# Design review: a minibinder for a Desulfurella PAS domain protein

The target was a PAS domain S-box-containing protein from Desulfurella.

Target sequence: MSQNCQILEAIFNGVGDGILFCDVGGIIKIWSRGCEKIFGYSSSEAIGQSLDIIIPEKYRKRHWDGFFSAVKSKSSKYSDDLLSVPAIGKNNKSLSIDFSIAIVEQDSKLLGFGAIIRDATKSFLEKKQLKNEIEELKNKLKQFKEDV

Starting binder: DDPEDPDETLDEQLDDLNFAMAMAMFSGSDRLEARAYRMARRIMRRNGLTVAELKDRIGRPQAALLDDVKDQ

Co-folded model of the target and the binder:
């Protein structure tokens, strides 16, 4: 094993963010320690499973429509953009994740997609709570003006 | 397009749109972008929202997809 392979493996296992790879069928082939921590599945539980295990059931149809559109087009139009969606973990644990996608090719053949994933659950909930408090204050102010 | 659920809350509509936008951006598909735009306009009409209010309520980076959507 080359030194660069050892370094990459250490980064893969050492970062807190999740790193996964799925094939063109959406089957998980690589599942980092970060993914184990975020989603609650060990690598042995996740590898060989569909991405369905992290997708809320109500969004699975929409996910797969987009996923197979990406396989067909092999598009890079938004490849550098951060995406943010609800997700689920083991035992239906509710999550919000921020992630970016890498298109993985070998010899001009699409092998699948890699993702770097950050658990944004706490940040998202805190932002949502602040927005709700602001909206409540705006409504109280509006009602106060109408009563004057 | 999915059938409209009359009991669907605004939060549920926003989550569905958000997911649709994420998949449109992931795929780069013009078809999925067009679907996301139709969903956004439907949500704005149903709930009386401007595009600025819609983007603010989404509060996720893919709301930038709506920069080309106009009020009305």

All structures and binding outcomes described here were predicted computationally, not measured.

## The first helix and the loop after the third

The first variant changed binder glycine 59 to leucine, in a loop where the glycine backbone had hydrogen-bonded to target Lys127. With leucine in place, the binder was predicted to bind far worse. Leu59 lay against target Ser84 and Phe124, while binder Asn18 lost its hydrogen bond to the Ser84 backbone. Accommodating the branched side chain may have disturbed nearby contacts.

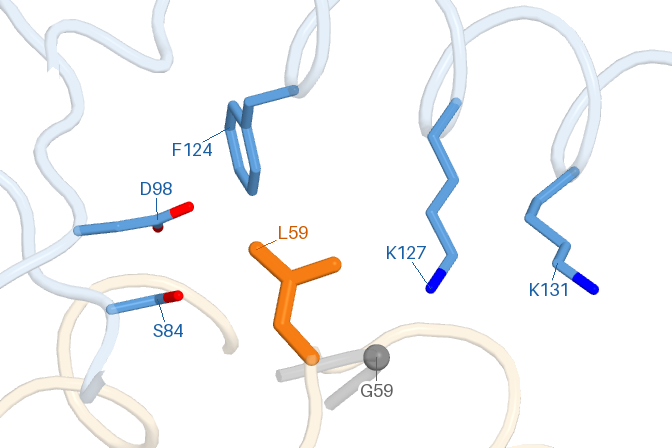
Glycine 59 to leucine, with the old residue gray, the new one orange and target residues, including Ser84, Phe124 and Lys127, blue. In every panel, a dashed line is a polar contact in that particular model; only those that persist from model to model count as bonds in the text.

Methionine 23 to tyrosine was paired with leucine 32 to asparagine. On the first helix, Met23 had touched target Arg62, His63 and Gly66; on the second, Leu32 had touched target Asp65. Against the parent sequence, modelled binding was much weaker. Tyr23 hydrogen-bonded to target His63 and Asn32 to target Ser69, but binder Phe19 and Ser27 lost their respective contacts with those residues. The new bonds may have displaced more useful packing.

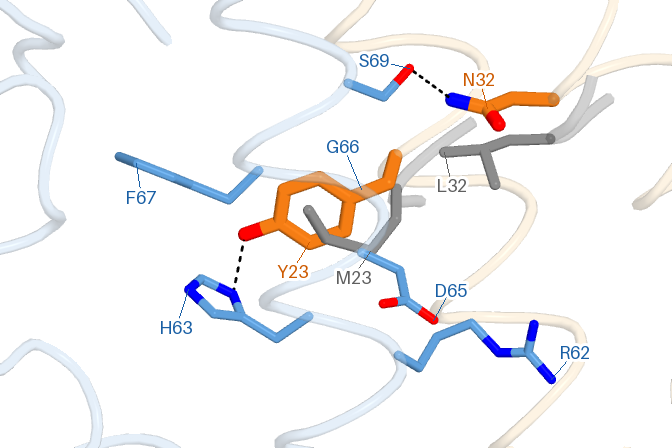
Methionine 23 to tyrosine and leucine 32 to asparagine, with target His63, Asp65 and Ser69.

Next came methionine 25 to glycine with arginine 57 to aspartate. Met25 had rested against target Tyr78, Asp81 and Leu83, whereas Arg57, on the third helix, only grazed target Glu135. The prediction was for looser binding than the parent sequence. Gly25 made backbone hydrogen bonds with target Lys77 and Tyr78, and Asp57 brushed target Lys131. Losing methionine's nonpolar packing was a plausible cause, though neither change was tried alone.

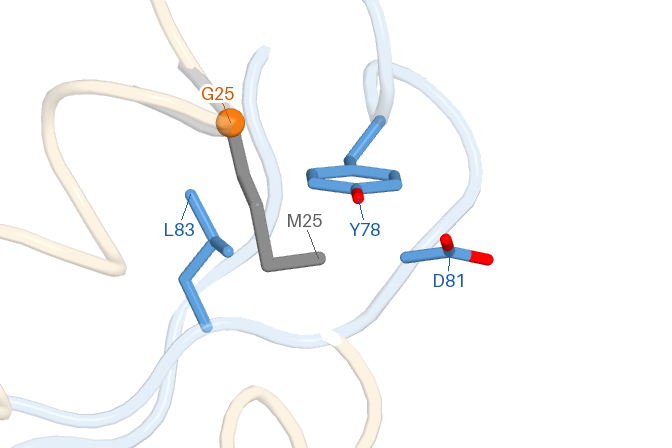
Methionine 25 to glycine, with target Tyr78, Asp81 and Leu83.

Alanine 22 to glutamine accompanied arginine 60 to tyrosine. Ala22 had just reached target Leu83 and Val85, while the loop residue Arg60 hydrogen-bonded to target Ser84 and Ser96 and lay along Val85 and Phe124. With both changes, the binder was expected to bind far worse. Gln22 engaged target residues 83 to 85, but Tyr60 found no stable partner, suggesting that the added contacts could not replace arginine's network.

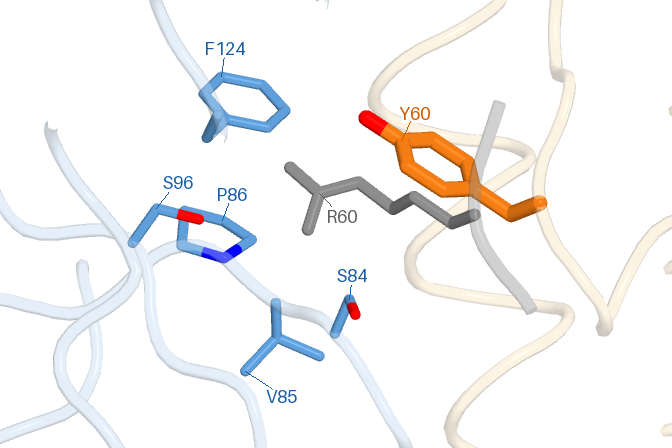
Arginine 60 to tyrosine, with target Ser84, Val85, Ser96 and Phe124.

Another variant combined phenylalanine 26 to tyrosine with glutamine 62 to alanine. Phe26 had occupied a hydrophobic patch of target Phe67, Ala70, Ile101 and Phe113, and Gln62 had hydrogen-bonded to the target's Ser84 backbone. Computed binding was much weaker than for the parent sequence. Tyr26 kept the same neighbours, while Ala62 lost touch with the target. A hydroxyl in nonpolar surroundings, the missing hydrogen bond, or both could have been responsible.

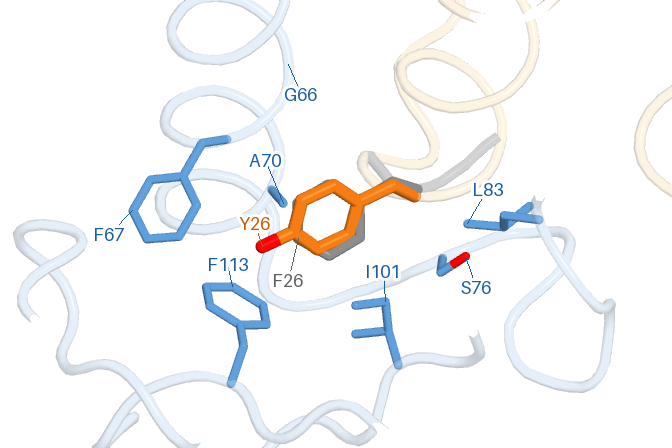
Phenylalanine 26 to tyrosine, with target Phe67, Ala70, Ile101 and Phe113.

Serine 27 to leucine altered a first-helix residue that had sat against target Gly66, Ser69 and Ala70, its backbone bonded to Ser73. This variant was predicted to be far looser than the parent sequence. It could not be placed reliably on the target, so its contacts were unknown. The two helices probably approached too closely to admit leucine.

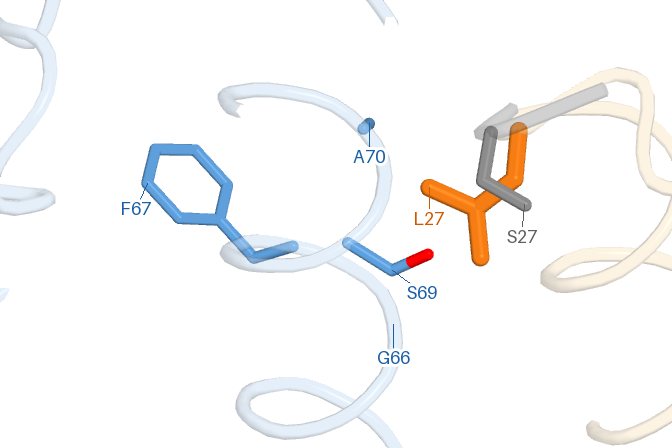
Serine 27 to leucine, with target Gly66, Ser69 and Ala70.

Glycine 59 to phenylalanine returned to the loop position whose backbone had bonded to target Lys127. With the ring in place, the binder was expected to bind about as well as the parent sequence, which was retained. Phe59 lay along target Phe124, Lys127, Lys128 and Lys131. This helical surface apparently accommodated a flat ring more readily than leucine, so glycine was not essential.

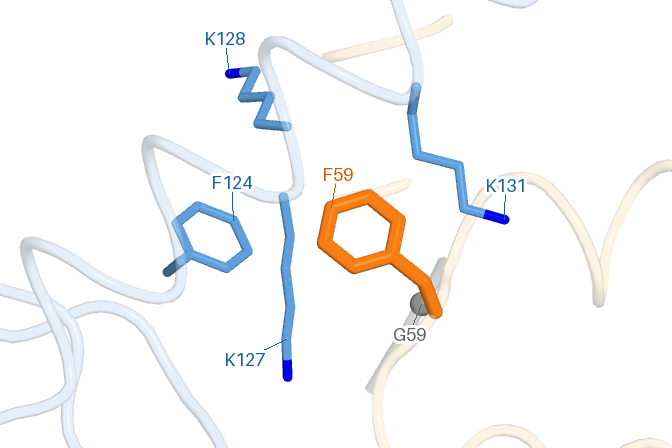
Glycine 59 to phenylalanine, with target Phe124, Lys127, Lys128 and Lys131.

## The amino terminus and the helical face

Aspartate 2 to alanine removed a charge that had only fleeting contact with target Arg62. Variant and parent sequence were predicted to bind about equally, and the change was dropped. Ala2 made no lasting contact, consistent with a peripheral position.

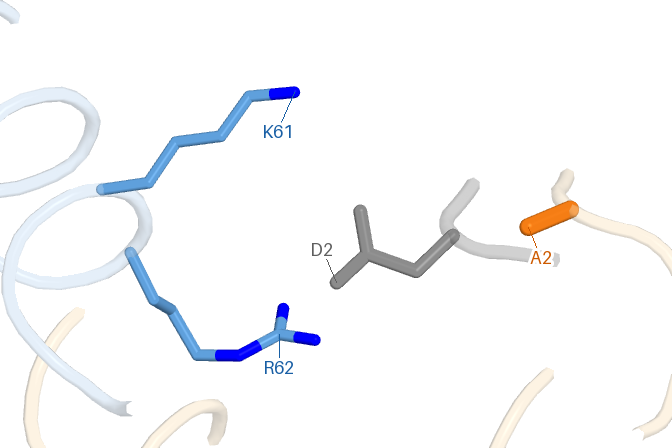
Aspartate 2 to alanine, with target Lys61 and Arg62.

Aspartate 2 to glutamine was then combined with serine 27 to tyrosine, replacing the residue near target Arg62 and the one against target Gly66, Ser69 and Ala70. Modelled binding was far looser, and no dependable bound arrangement emerged. Since position 2 had tolerated alanine and position 27 had rejected leucine, crowding by tyrosine was the likelier explanation, although it was not isolated.

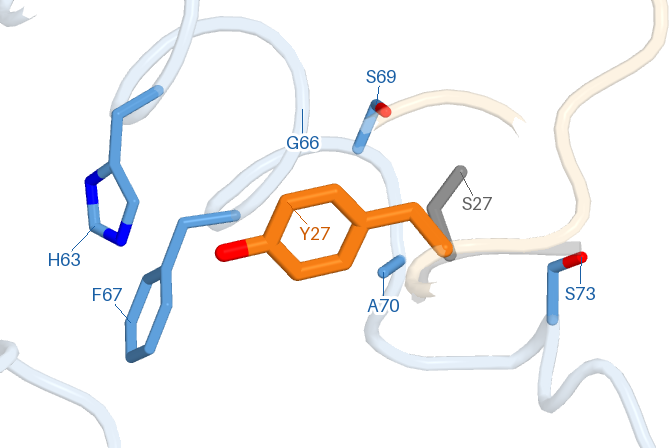
Serine 27 to tyrosine, with target Gly66, Ser69, Ala70 and Ser73.

Phenylalanine 19 to histidine came with leucine 65 to histidine. Phe19, on the first helix, had nestled among target Tyr59, Arg62, His63, Val85 and Pro86; Leu65, on the fourth, had skimmed target Tyr78. With both histidines, the binder was predicted to bind far worse. His65 met Tyr78, but His19 no longer reached Pro86. A smaller, more polar ring may have suited that pocket poorly, though either change could have contributed.

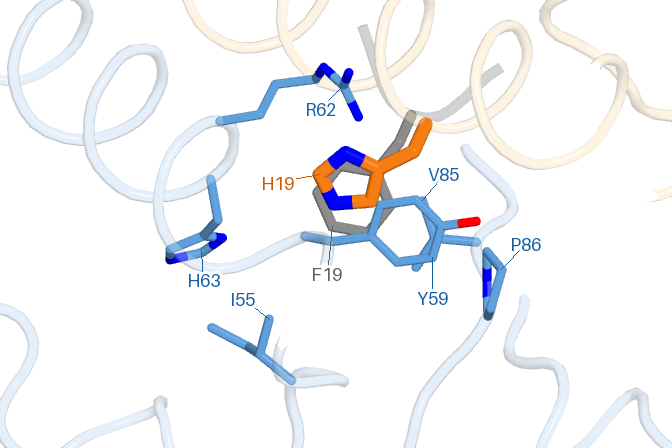
Phenylalanine 19 to histidine, with target Tyr59, His63, Val85 and Pro86.

Aspartate 15 to phenylalanine was paired with glutamate 33 to valine. Asp15 had hardly touched target Tyr59, whereas Glu33, on the second helix, had a salt bridge to target Lys77 and a hydrogen bond to Tyr78. Relative to the parent sequence, computed binding was weaker. Phe15 reached target Phe124, but Val33 engaged nothing consistently. The lost polar interactions may have outweighed the new aromatic contact.

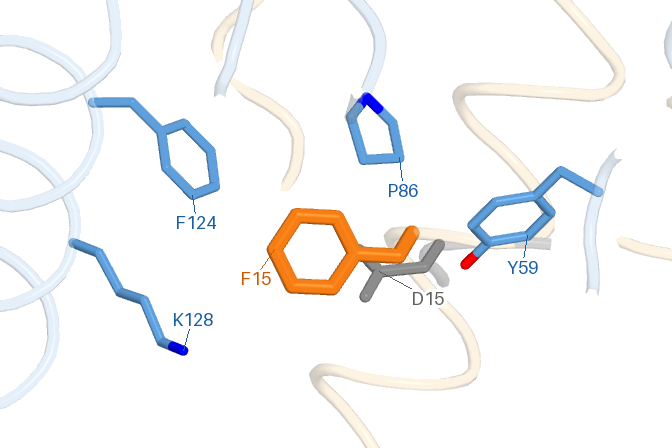
Aspartate 15 to phenylalanine, with target Tyr59, Pro86 and Phe124.

Phenylalanine 19 to tryptophan enlarged the ring held among target Tyr59, Arg62, His63, Val85 and Pro86. The variant was predicted to be tighter and became the parent sequence. Trp19 kept those neighbours, added target Ile55 and Pro56, and hydrogen-bonded to the Pro86 backbone. The indole probably filled the pocket more fully while supplying a donor that phenylalanine lacked.

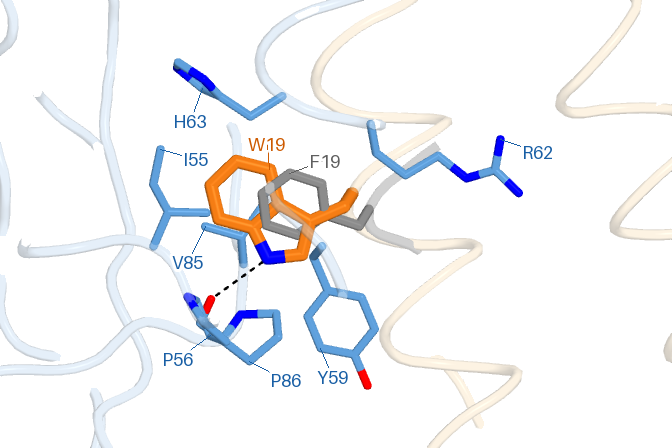
Phenylalanine 19 to tryptophan, with target Ile55, Pro56, Tyr59 and Pro86.

## The target's strand edge and hydrophobic patch

Asparagine 18 to alanine and glutamine 62 to asparagine followed. Asn18 now only brushed target Ser84 and Val85, while Gln62 still bonded to the Ser84 backbone. With these changes, the binder was expected to bind better, and both were carried forward. Asn62 preserved the bond and also touched target Leu83; Ala18 remained marginal. Alanine's preference for helices or the shorter amide's fit could have helped.

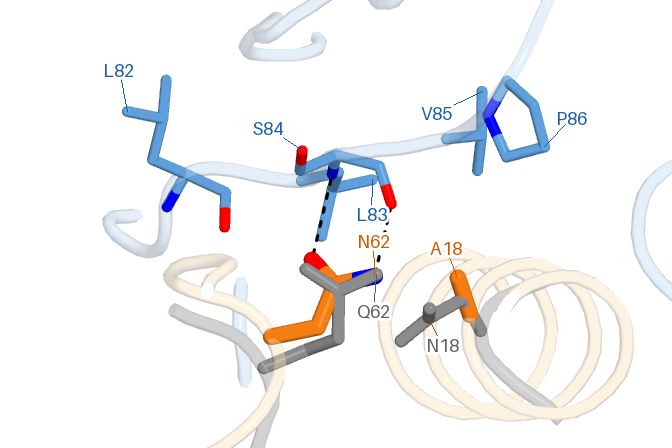
Glutamine 62 to asparagine and asparagine 18 to alanine, with target Leu83, Ser84 and Val85.

Phenylalanine 26 to histidine, at the target's hydrophobic patch, was combined with leucine 32 to methionine, beside target Asp65. Predicted binding roughly matched the parent sequence, and neither change was kept. His26 retained all the ring's partners, and Met32 extended to target Gly66 and Ser69. Either histidine was tolerated or methionine's added packing masked a cost.

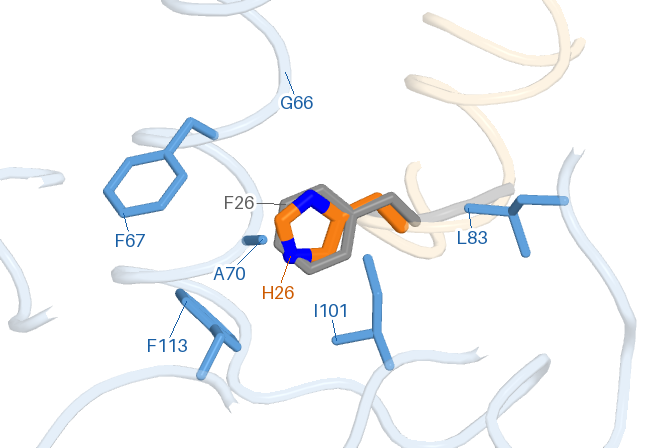
Phenylalanine 26 to histidine, with target Phe67, Ala70, Ile101 and Phe113.

## The flanks and their adjoining core

Arginine 31 to phenylalanine and arginine 35 to lysine replaced second-helix residues that had each formed a salt bridge with target Asp65. Modelled binding was practically indistinguishable from the parent sequence, which stayed in place. Neither new residue held a contact, suggesting that these bridges contributed little, as is common for charges exposed to water.

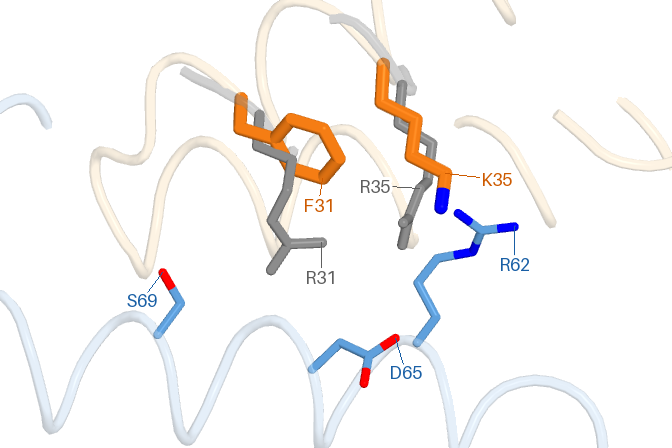
Arginine 31 to phenylalanine and arginine 35 to lysine, with target Arg62, Asp65 and Ser69.

Serine 29 to aspartate changed a loop residue with no regular target partner. With aspartate there, the binder was predicted to bind about the same, and serine was retained. Asp29 hydrogen-bonded to target Ser69, but contacts lost elsewhere, including binder Glu33's packing against target Tyr78, may have offset the gain.

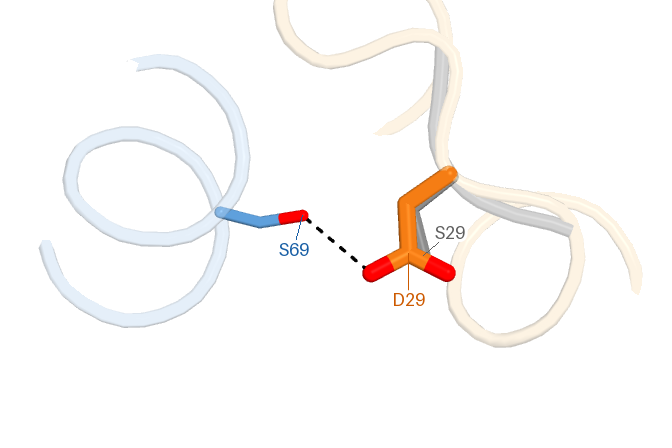
Serine 29 to aspartate, with target Ser69.

Leucine 65 to phenylalanine and lysine 70 to glutamate both lay on the fourth helix. Leu65 by then rested on target Tyr78, while Lys70 had no persistent contact. Against the parent sequence, computed binding was tighter, and both changes were adopted. Phe65 stayed on Tyr78, Glu70 remained unengaged, and binder Pro61 gained contact with target Asp98. Aromatic packing was a plausible benefit, but the charge reversal could also have mattered.

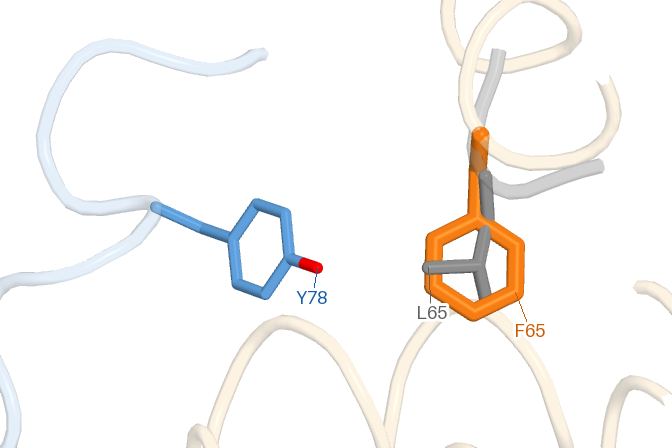
Leucine 65 to phenylalanine, with target Tyr78.

Alanine 20 to glutamate was paired with phenylalanine 26 to leucine. Ala20 had lightly touched target Arg62, and Phe26 had covered the hydrophobic patch. The prediction was essentially level with the parent sequence, so neither was adopted. Glu20 formed a salt bridge with Arg62, while Leu26 kept target Ala70 and Ile101 but lost Phe67 and Phe113. The gain and loss may have cancelled.

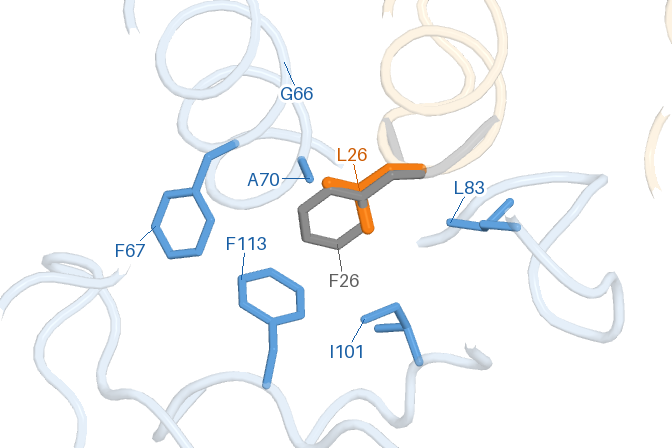
Phenylalanine 26 to leucine, with target Phe67, Ala70, Ile101 and Phe113.

## The whole interface

The best design carried asparagine 18 to alanine, phenylalanine 19 to tryptophan, glutamine 62 to asparagine, leucine 65 to phenylalanine and lysine 70 to glutamate. It was predicted to bind far better than the starting binder.

Final binder: DDPEDPDETLDEQLDDLAWAMAMAMFSGSDRLEARAYRMARRIMRRNGLTVAELKDRIGRPNAAFLDDVEDQ

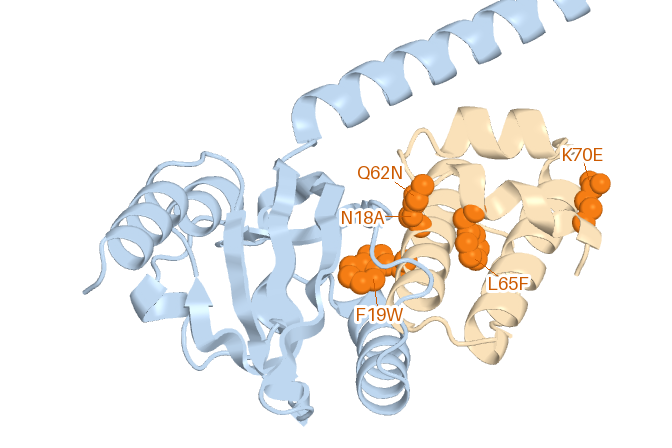
The final complex, with the target pale blue, the binder pale orange and side chains that differ from the start as orange spheres.

The predictions favored a largely nonpolar face on the binder's first helix. Tryptophan at 19, filling the pocket around target Ile55 and Pro86, was the only improvement traced to a single change. Beside it, the best design kept methionines at 23 and 25, a small serine at 27, and phenylalanine at 26, where histidine and leucine were also tolerated in paired changes.

Around that face, the favored binder placed Arg60 against target Ser84 and Ser96, Glu33 against target Lys77 and Tyr78, and Phe65 on the same tyrosine, although the evidence for each came from paired changes. Salt bridges to target Asp65 appeared dispensable.

The predictions argued most directly against bulk at binder position 27 and leucine at 59. With less certainty, they disfavored histidine at 19, tyrosine at 23 or 26, glycine at 25, and removing the polar contacts of Arg60 or Glu33. Added contacts alone often brought no predicted gain.